# Designing a minibinder against a viral A-type inclusion protein

The target is the viral A-type inclusion protein of Pseudostreptobacillus hongkongensis, possibly a single domain of it.

Target sequence: MKNRVVNPNNITDMDMINAKNQASMVSILQRIGKAKRKKELTLSKSSQKYLLQMIGEMKKQMKIYQNQLPNLFSFFNYVEKSLQIGKKEKWPKEKKLLVSFDEQDLLVRQMKDVVKGLEVEKSKLKWYNFAKKMMFSTMQKQTEALLEDLK

Starting binder sequence: FNYLKFLTEEEIKEIIREVAEFTLKQGILNEEELKYLEEFLKADGYDEEELEKLEEVIEKLEEKYAEKVA

Predicted structure:
């Protein structure tokens, strides 16, 4: 947890934005696992696959914090178990997923960060990257569709 | 990073079609590459290794395009 004291005379607009975002995320992570799952999300077929892949990636990136954030990993495992299908199974047209509001907020924040990351990656593309442009645009549409399903 | 693993099979096939059409029109898609892309379009589902290889092929086609126009 970050305990930095903010000095008004040394604050830049970017430093204050970053400190505020970090404090908000720490608060969400501390609350994960404490509230009942009362929000029912309805996930399209594409959103189910996309969220499952994204959860797997988040677990890999955050593995070093596994012991400090057991409730977060419990949530990731819950989502994986809820969405996993067998090798021969078809994705259902719709899937209901029950989450807490803090869990929903976490997912929404992560997906908004993915959109920002895709915008940065698109800005790096060269004129000859015709295929990558299509891939990033499609992934951005997928992320935006998931954001709608997370409402 | 493998971006295709996050897309649906339908989205992947649409990208393959667009890549094949564009690279054929530009004269940079050889017969082996065309057959490879056609096999991907006929496939039912893809594993992560297949998608990584597809991305490599697509990147090489982008490099061919850059060299053609350079």
């Amino acid at each position: 947890m970050k305990n930095r004291v903010v000095n008004p005379n040394n604050i830049t607009d970017m430093d204050m934005i970053n400190a505020k975002n970090q404090a908000s995320m720490v608060s969400i992570l501390q609350r994960i696992g404490k509230a009942k799952r009362k929000k029912e999300l309805t996930l399209s077929k594409s959103s189910q696959k996309y969220l499952l892949q994204m959860i797997g990636e988040m677990k890999k990136q955050m593995k070093i914090y596994q012991n400090q954030l057991p409730n977060l990993f419990s949530f990731f495992n819950y989502v994986e178990k809820s969405l996993q299908i067998g090798k021969k199974e078809k994705w259902p047209k719709e899937k209901k997923l029950l989450v807490s509001f803090d869990e929903q907020d976490l997912l929404v924040r992560q997906m908004k960060d993915v959109v920002k990351g895709l915008e940065v990656e698109k800005s790096k593309l060269k004129w000859y990257n015709f295929a990558k442009k299509m891939m990033f645009s499609t992934m951005q549409k997928q992320t935006e569709a998931l954001l709608e399903d997370l409402k | 990073f493998n971006y295709l693993k996050f897309l649906t099979e339908e989205e992947i096939k649409e990208i393959i079609r667009e890549v094949a059409e564009f690279t054929l029109k530009q004269g940079i898609l050889n017969e082996e590459e065309l057959k490879y892309l056609e096999e991907f379009l006929k496939a039912d589902g893809y594993d992560e290794e297949e998608l990584e290889k597809l991305e490599e092929v697509i990147e090489k086609l982008e490099e061919k395009y850059a060299e053609k126009v350079a």

All structures and changes in binding described here are computational predictions, and none has been checked by experiment.

## Trial 1: p.Phe6Lys + p.Leu7Phe + p.Ile58Val

Problem: How does the starting binder respond to two swaps in its N-terminal loop and a smaller residue in helix 3?

Solution: Predicted affinity decreases sharply, so the starting binder remains the parent sequence. Its Phe6 rests against target Tyr50, Gln53, Met54 and Met139. Of these, Lys6 keeps only Met139, while adding a backbone hydrogen bond to target Gln142. Phe7 gains target Met135, Val58 stays peripheral, and binder Glu59 loses its salt bridge to target Lys132. Replacing a well-seated ring with a charge is a plausible cause.

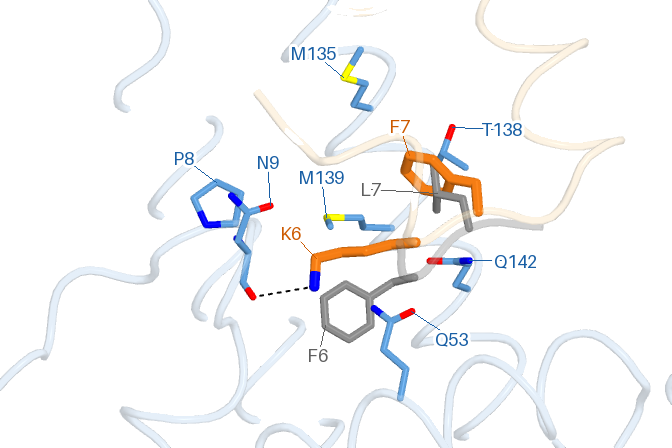
p.Phe6Lys and p.Leu7Phe near target Gln53, Met135, Met139 and Gln142, with old side chains gray, new ones orange and target residues blue. Each close-up shows one of several predicted models, with close polar atoms joined by dashes; only those that persist from model to model count as bonds in the text.

## Trial 2: p.Glu59Gln + p.Glu62Tyr + p.Tyr65Ile

Problem: What happens when helix 3 gives up two negative charges and its tyrosine becomes isoleucine?

Solution: The variant is a far poorer predicted binder, with no reliable placement on the target. In the parent sequence, Glu59 pairs with target Lys132, and Tyr65 lies against target Trp127, Tyr128 and Phe130. Glu62 hydrogen-bonds to target Asn129 and the backbone of Ala131 and Lys132, where its carboxylate suits the amide groups at a helix's start. Any of these swaps could be responsible.

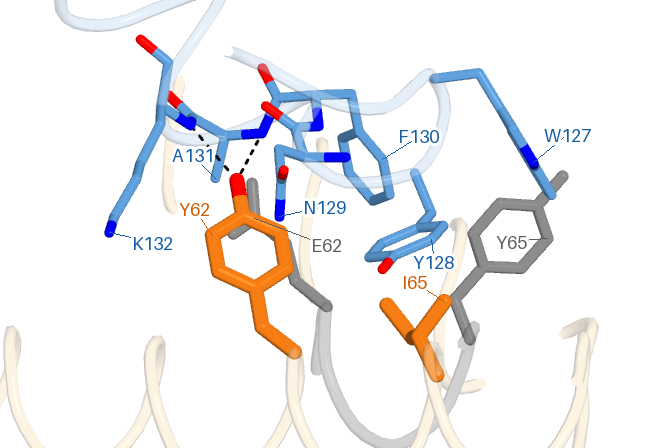
p.Glu62Tyr and p.Tyr65Ile beside target Trp127 through Lys132.

## Trial 3: p.Glu11Thr + p.Ile15His + p.Glu62Asp

Problem: What follows from shortening two glutamates and making a helix 1 isoleucine polar?

Solution: These swaps are expected to reduce affinity greatly, and the complex cannot be modelled with confidence. Binder Glu11 normally touches target Thr138 and hydrogen-bonds to Gln142, while binder Ile15 meets target Met135. Shorter side chains at 11 and 62 may miss their partners, and histidine may suit methionine less well.

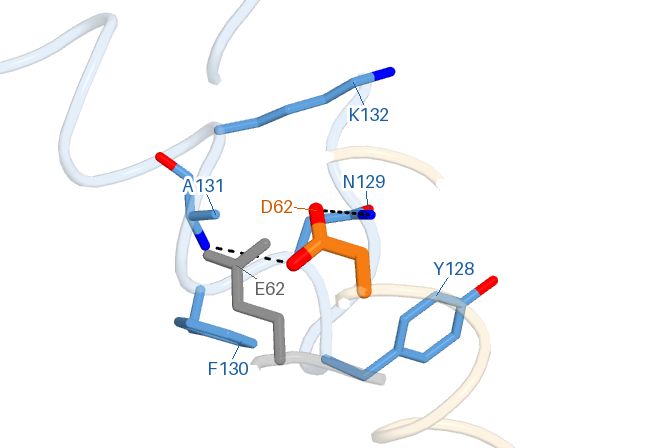
p.Glu62Asp beside target Asn129, Phe130, Ala131 and Lys132.

## Trial 4: p.Leu24Glu + p.Ile58Phe

Problem: How does the binder fare with an extra acid in helix 1 and an aromatic ring in helix 3?

Solution: It is a better predicted binder and becomes the parent sequence. Ile58 only grazes target Ala131, whereas Phe58 settles against both Ala131 and Met135. Binder Val19 gains target Ala131, and binder Glu55 gains target Met135. Position 24 has no stable target contact either way, so the ring filling a hydrophobic gap is the likelier explanation, though it is not tested alone.

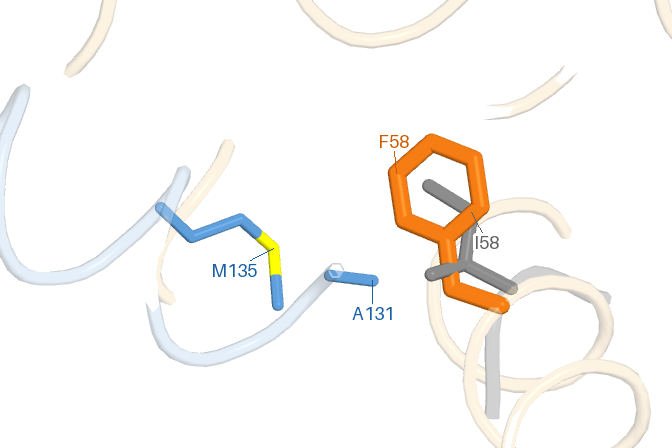
p.Ile58Phe with target Ala131 and Met135.

## Trial 5: p.Glu59Asp + p.Glu62Asp

Problem: Does length matter if both helix 3 acids keep their charge?

Solution: The pair is predicted to be very harmful. Asp62 still hydrogen-bonds to the target backbone, but loses the hydrogen bond to target Asn129 and the salt bridge to Lys132 that Glu62 makes in this parent sequence. Position 59 only brushes Lys132 either way, and binder Glu11 loses its bond to target Gln142. Glutamate's extra carbon may let position 62 satisfy backbone and side chains together.

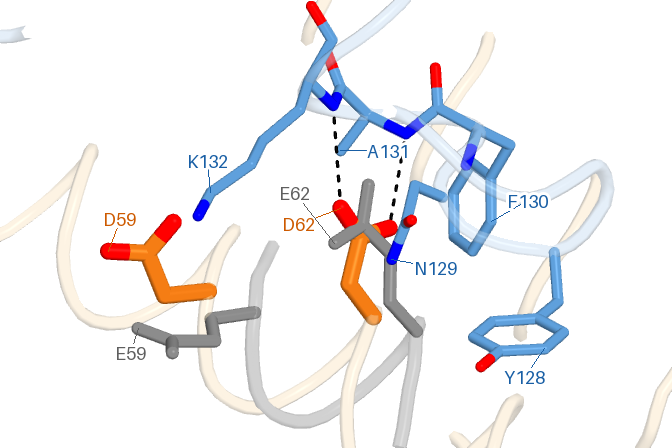
p.Glu62Asp and p.Glu59Asp near target Asn129 through Lys132.

## Trial 6: p.Phe22Leu + p.Val69Ile

Problem: What comes of exchanging one hydrophobic residue for another in both helix 1 and helix 3?

Solution: The swaps are predicted to be harmless but bring no gain, so the parent sequence stays. Leu22 meets target Phe130 as Phe22 does, and Ile69 preserves Val69's contact with target Trp127. Phe130 apparently does not require an aromatic partner at binder position 22.

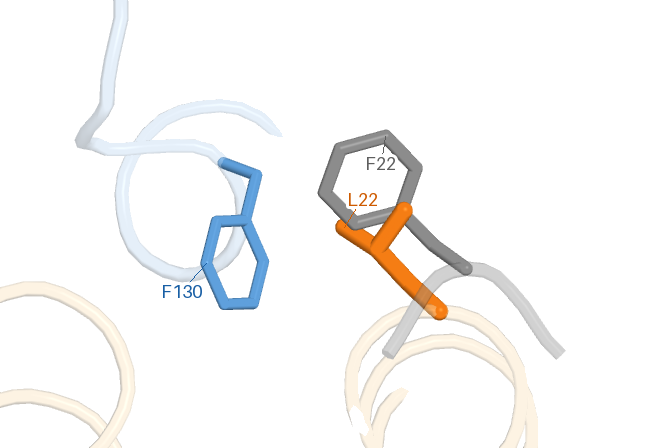
p.Phe22Leu against target Phe130.

## Trial 7: p.Glu62Phe + p.Ala66Ser + p.Ala70Lys

Problem: What is the effect of a ring at 62 and two polar residues near the binder's C-terminus?

Solution: The variant underperforms badly in silico, and no trustworthy binding arrangement emerges. Phenylalanine cannot reproduce Glu62's side-chain hydrogen bonds, which may explain the drop. Ser66 also adds polarity where Ala66 touches target Tyr128, while Lys70 replaces an alanine that hardly reaches target Trp127.

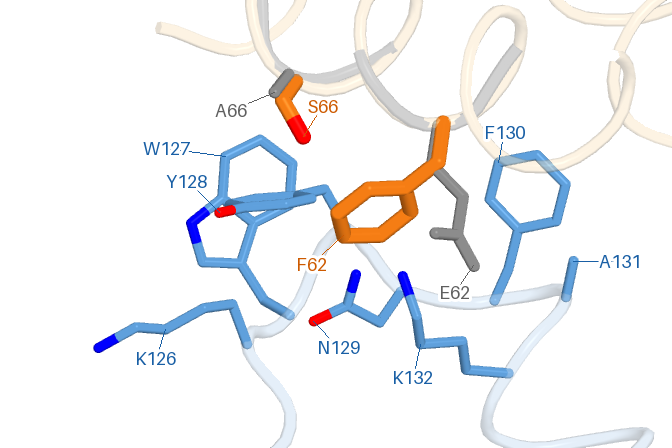
p.Glu62Phe and p.Ala66Ser overlaid on the parent sequence's pose, beside target Trp127 through Lys132.

## Trial 8: p.Tyr3Met + p.Ile15Val

Problem: How do a flexible loop residue and a smaller helix 1 residue compare with the originals?

Solution: Predicted affinity decreases. Tyr3 contacts target Phe136, and Met3 extends this to Met135 and Met139. Val15 keeps target Met135 but trades Met134 for Thr138, while binder Glu55 loses Met135. The contacts give no clear explanation, and touching more residues need not mean fitting better.

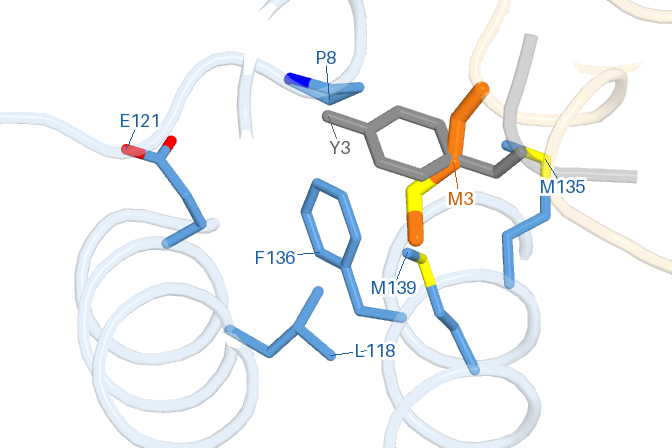
p.Tyr3Met near target Met135, Phe136 and Met139.

## Trial 9: p.Thr8Ser + p.Glu62Tyr

Problem: What happens when tyrosine at 62 is paired with a conservative loop swap?

Solution: A steep fall in affinity is expected, and the binder's position becomes uncertain. Thr8 only skims target Ser46, Lys49 and Gln142, so suspicion falls on position 62. A bulky, neutral phenol probably cannot replace the carboxylate bonded to target Asn129 and the neighboring backbone.

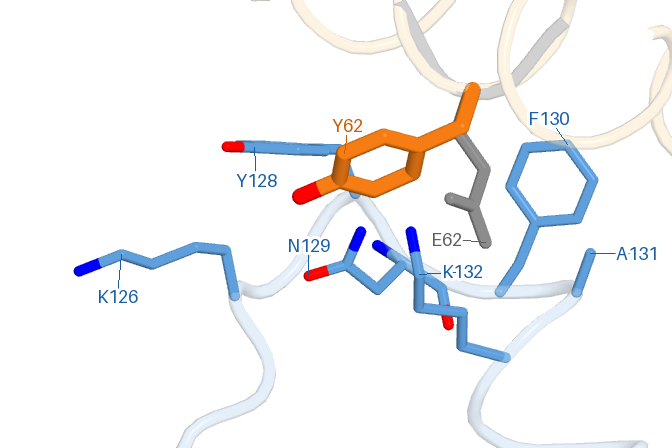
p.Glu62Tyr overlaid on the parent sequence's pose, near target Asn129 through Lys132.

## Trial 10: p.Leu4Glu + p.Glu18Thr + p.Ala66Leu

Problem: What results from adding an acid to the loop, removing one from helix 1 and enlarging position 66?

Solution: This is a poorer predicted binder. Leu4 lies against target Met135, whereas Glu4 finds no lasting partner. Binder Ile15 loses target Met134, and binder Glu55 loses Met135. Thr18 retains target Met134, and Leu66 adds target Trp127 to Tyr128. Reduced cover over the methionines may outweigh that addition.

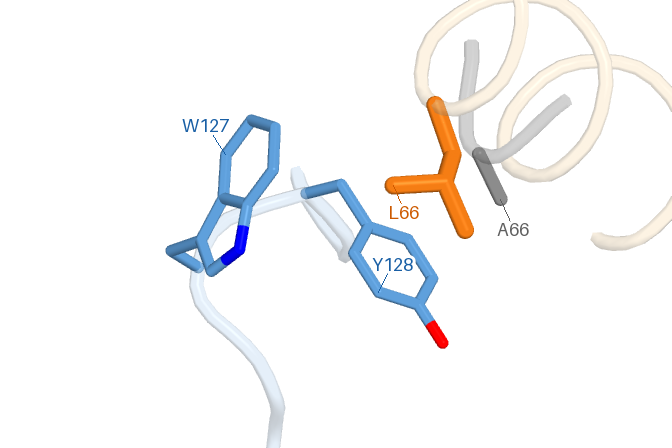
p.Ala66Leu with target Trp127 and Tyr128.

## Trial 11: p.Leu4Phe + p.Tyr65Arg

Problem: How does the binder respond when its loop gains a ring and helix 3 trades one for arginine?

Solution: Predicted affinity drops heavily, with no dependable model of the complex. Arginine may be a poor substitute for Tyr65 among target Trp127, Tyr128 and Phe130. Phe4 could also fit target Met135 less well than leucine, and the two effects cannot be separated.

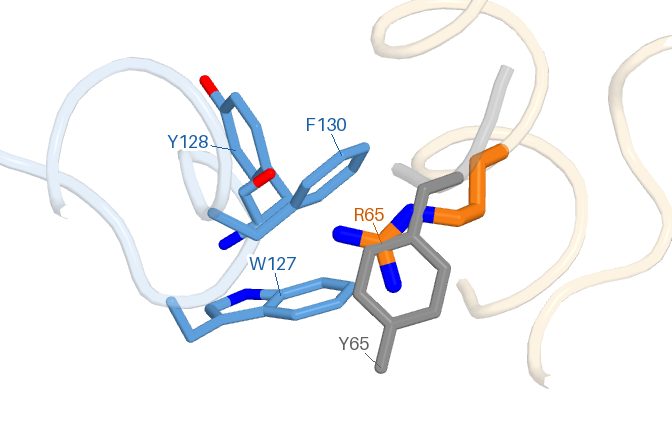
p.Tyr65Arg overlaid on the parent sequence's pose, with target Trp127, Tyr128 and Phe130.

## Trial 12: p.Leu7Met + p.Val19Ser

Problem: What do a methionine in the loop and a serine in helix 1 change?

Solution: Predicted affinity is essentially unchanged, and the parent sequence is kept. Met7 retains target Thr138 and exchanges Met139 for Met135, losing a backbone hydrogen bond to target Lys49. Binder Tyr3 picks up Met139, perhaps compensating. Ser19 keeps target Phe130 but loses Ala131. Both positions seem to allow some variation.

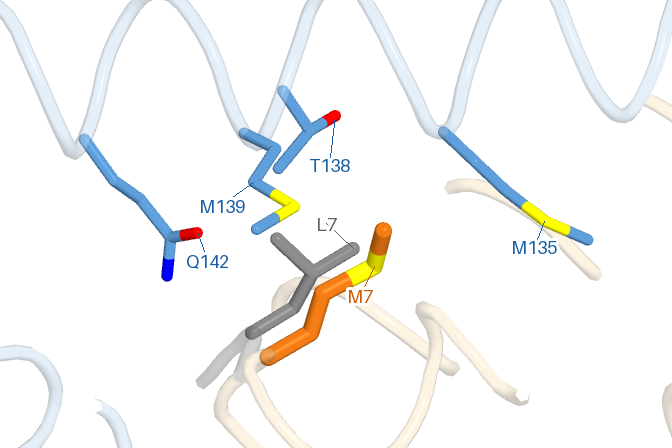
p.Leu7Met near target Met135, Thr138 and Met139.

## Trial 13: p.Glu18Lys + p.Phe22Met + p.Leu34Lys

Problem: What is the effect of lysines in helices 1 and 2 together with methionine at 22?

Solution: The combination outperforms the parent sequence in silico and replaces it. Lys18 keeps target Met134, Met22 keeps target Phe130, and position 34 stays off the interface. Binder Glu62 adds a backbone hydrogen bond with target Phe130, and binder Glu59 regains target Lys132, although binder Thr23 and Tyr65 lose Phe130 and Tyr128 respectively. A subtle repositioning may help, but the contacts do not single out any swap.

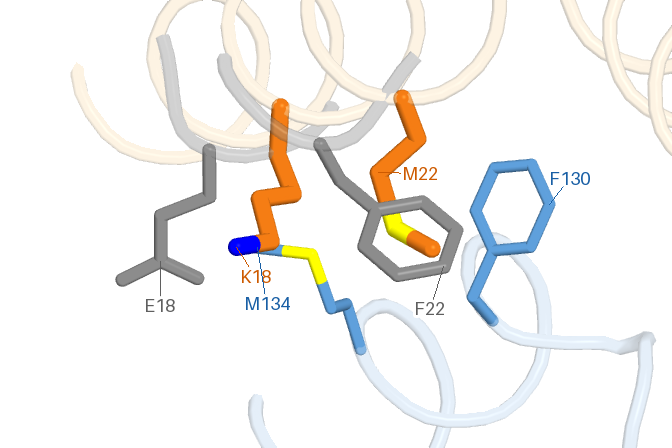
p.Glu18Lys and p.Phe22Met with target Phe130 and Met134.

## Trial 14: p.Glu11Arg + p.Glu62Arg

Problem: What follows from reversing the charges at 11 and 62?

Solution: The reversal is predicted to be severely harmful, leaving no credible docked structure. Arg62 cannot accept hydrogen bonds from the target's backbone amides as glutamate does, and target Lys132 may repel it. Arg11 may also disturb the bond to target Gln142.

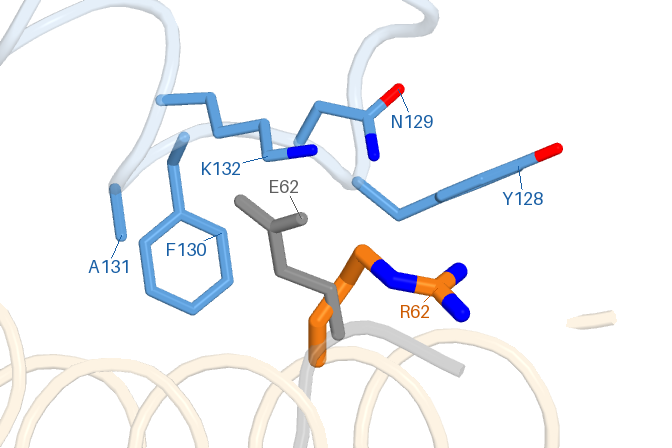
p.Glu62Arg beside target Asn129 through Lys132.

## Trial 15: p.Glu11Gln + p.Ile15Val + p.Phe58Trp

Problem: How do two conservative helix 1 swaps combine with a larger ring at 58?

Solution: Together they make a much poorer predicted binder. Gln11 keeps target Thr138 but loses the hydrogen bond to Gln142. Val15 and Trp58 both touch target Ala131, yet neither retains Met135. Binder Glu55 also loses Met135, though binder Tyr3 gains it. Disrupted packing around this methionine may contribute.

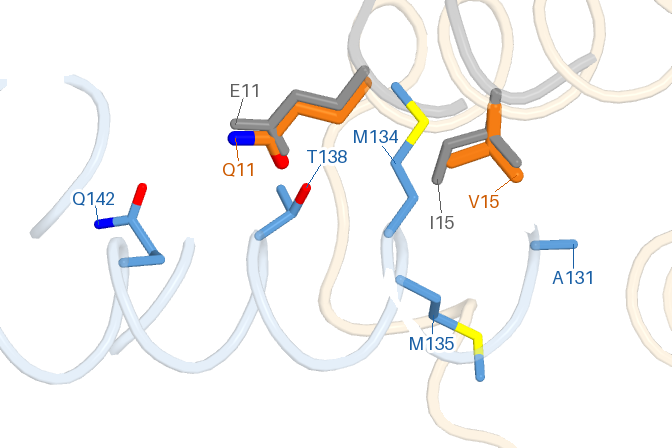
p.Ile15Val and p.Glu11Gln near target Ala131, Met134, Met135, Thr138 and Gln142.

## Trial 16: p.Met22Ser + p.Phe58Trp

Problem: What happens when tryptophan at 58 is paired with a small polar residue at 22?

Solution: These swaps are expected to reduce affinity substantially. Trp58 again keeps target Ala131 and loses Met135, as binder Glu55 also loses that methionine. The repeated pattern suggests tryptophan is too bulky here. Ser22 still touches target Phe130, but offers less hydrophobic surface and may share the blame.

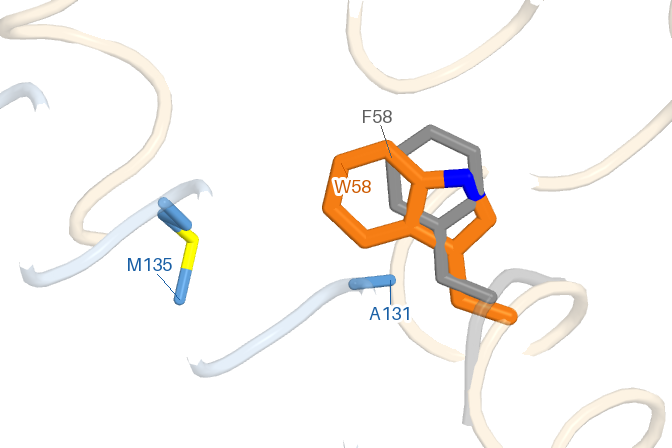
p.Phe58Trp with target Ala131 and Met135.

## Trial 17: p.Phe6Ser + p.Glu11Met + p.Glu14Phe

Problem: How does the binder fare when the loop loses a ring and two helix 1 acids turn hydrophobic?

Solution: It underperforms by a wide margin in silico. Like Lys6, Ser6 keeps target Met139 and gains a backbone bond to Gln142, but abandons Tyr50, Gln53 and Met54, and here Glu57 too. Met11 loses the hydrogen bond to target Gln142, and Phe14 finds no stable partner. The recurring loss at 6 points to its ring as an anchor.

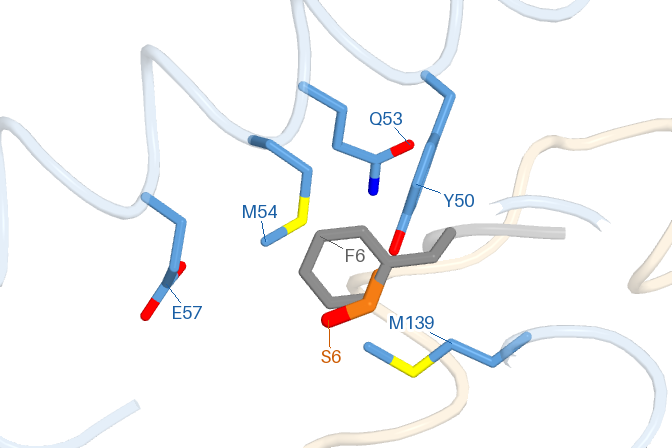
p.Phe6Ser with target Tyr50, Gln53, Met54, Glu57 and Met139.

## The final design and the target's preferences

The best design comes from trial 13 and carries p.Glu18Lys + p.Phe22Met + p.Leu24Glu + p.Leu34Lys + p.Ile58Phe. It is a far better predicted binder than the start, with a confidently modelled interface.

Final binder sequence: FNYLKFLTEEEIKEIIRKVAEMTEKQGILNEEEKKYLEEFLKADGYDEEELEKLEEVFEKLEEKYAEKVA

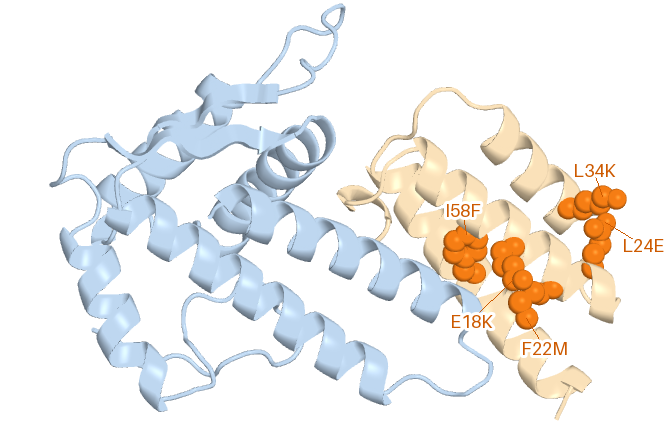
The final complex, with the target pale blue, the binder pale orange and side chains that differ from the start as orange spheres.

Because every trial combines swaps, preferences at single positions are inferences. The predictions most consistently favor glutamate at binder position 62, bonded to target Asn129 and the backbone of Phe130 to Lys132. They also favor Phe6 against target Tyr50, Met54 and Met139, and Glu11 reaching target Gln142. Around target Met135 they favor hydrophobic residues of the right size, namely Leu4, Ile15 and Phe58. The target's aromatic patch around Trp127 and Phe130 suits Tyr65, with methionine, leucine or phenylalanine at 22. Binder positions 7, 19 and 69 appear more forgiving.

The predictions argue against shortening, neutralizing or reversing the acid at 62, and against removing the ring at 6 or 65. They also disfavor replacing Glu11, introducing an acid at 4, shrinking Ile15 or enlarging Phe58 to tryptophan.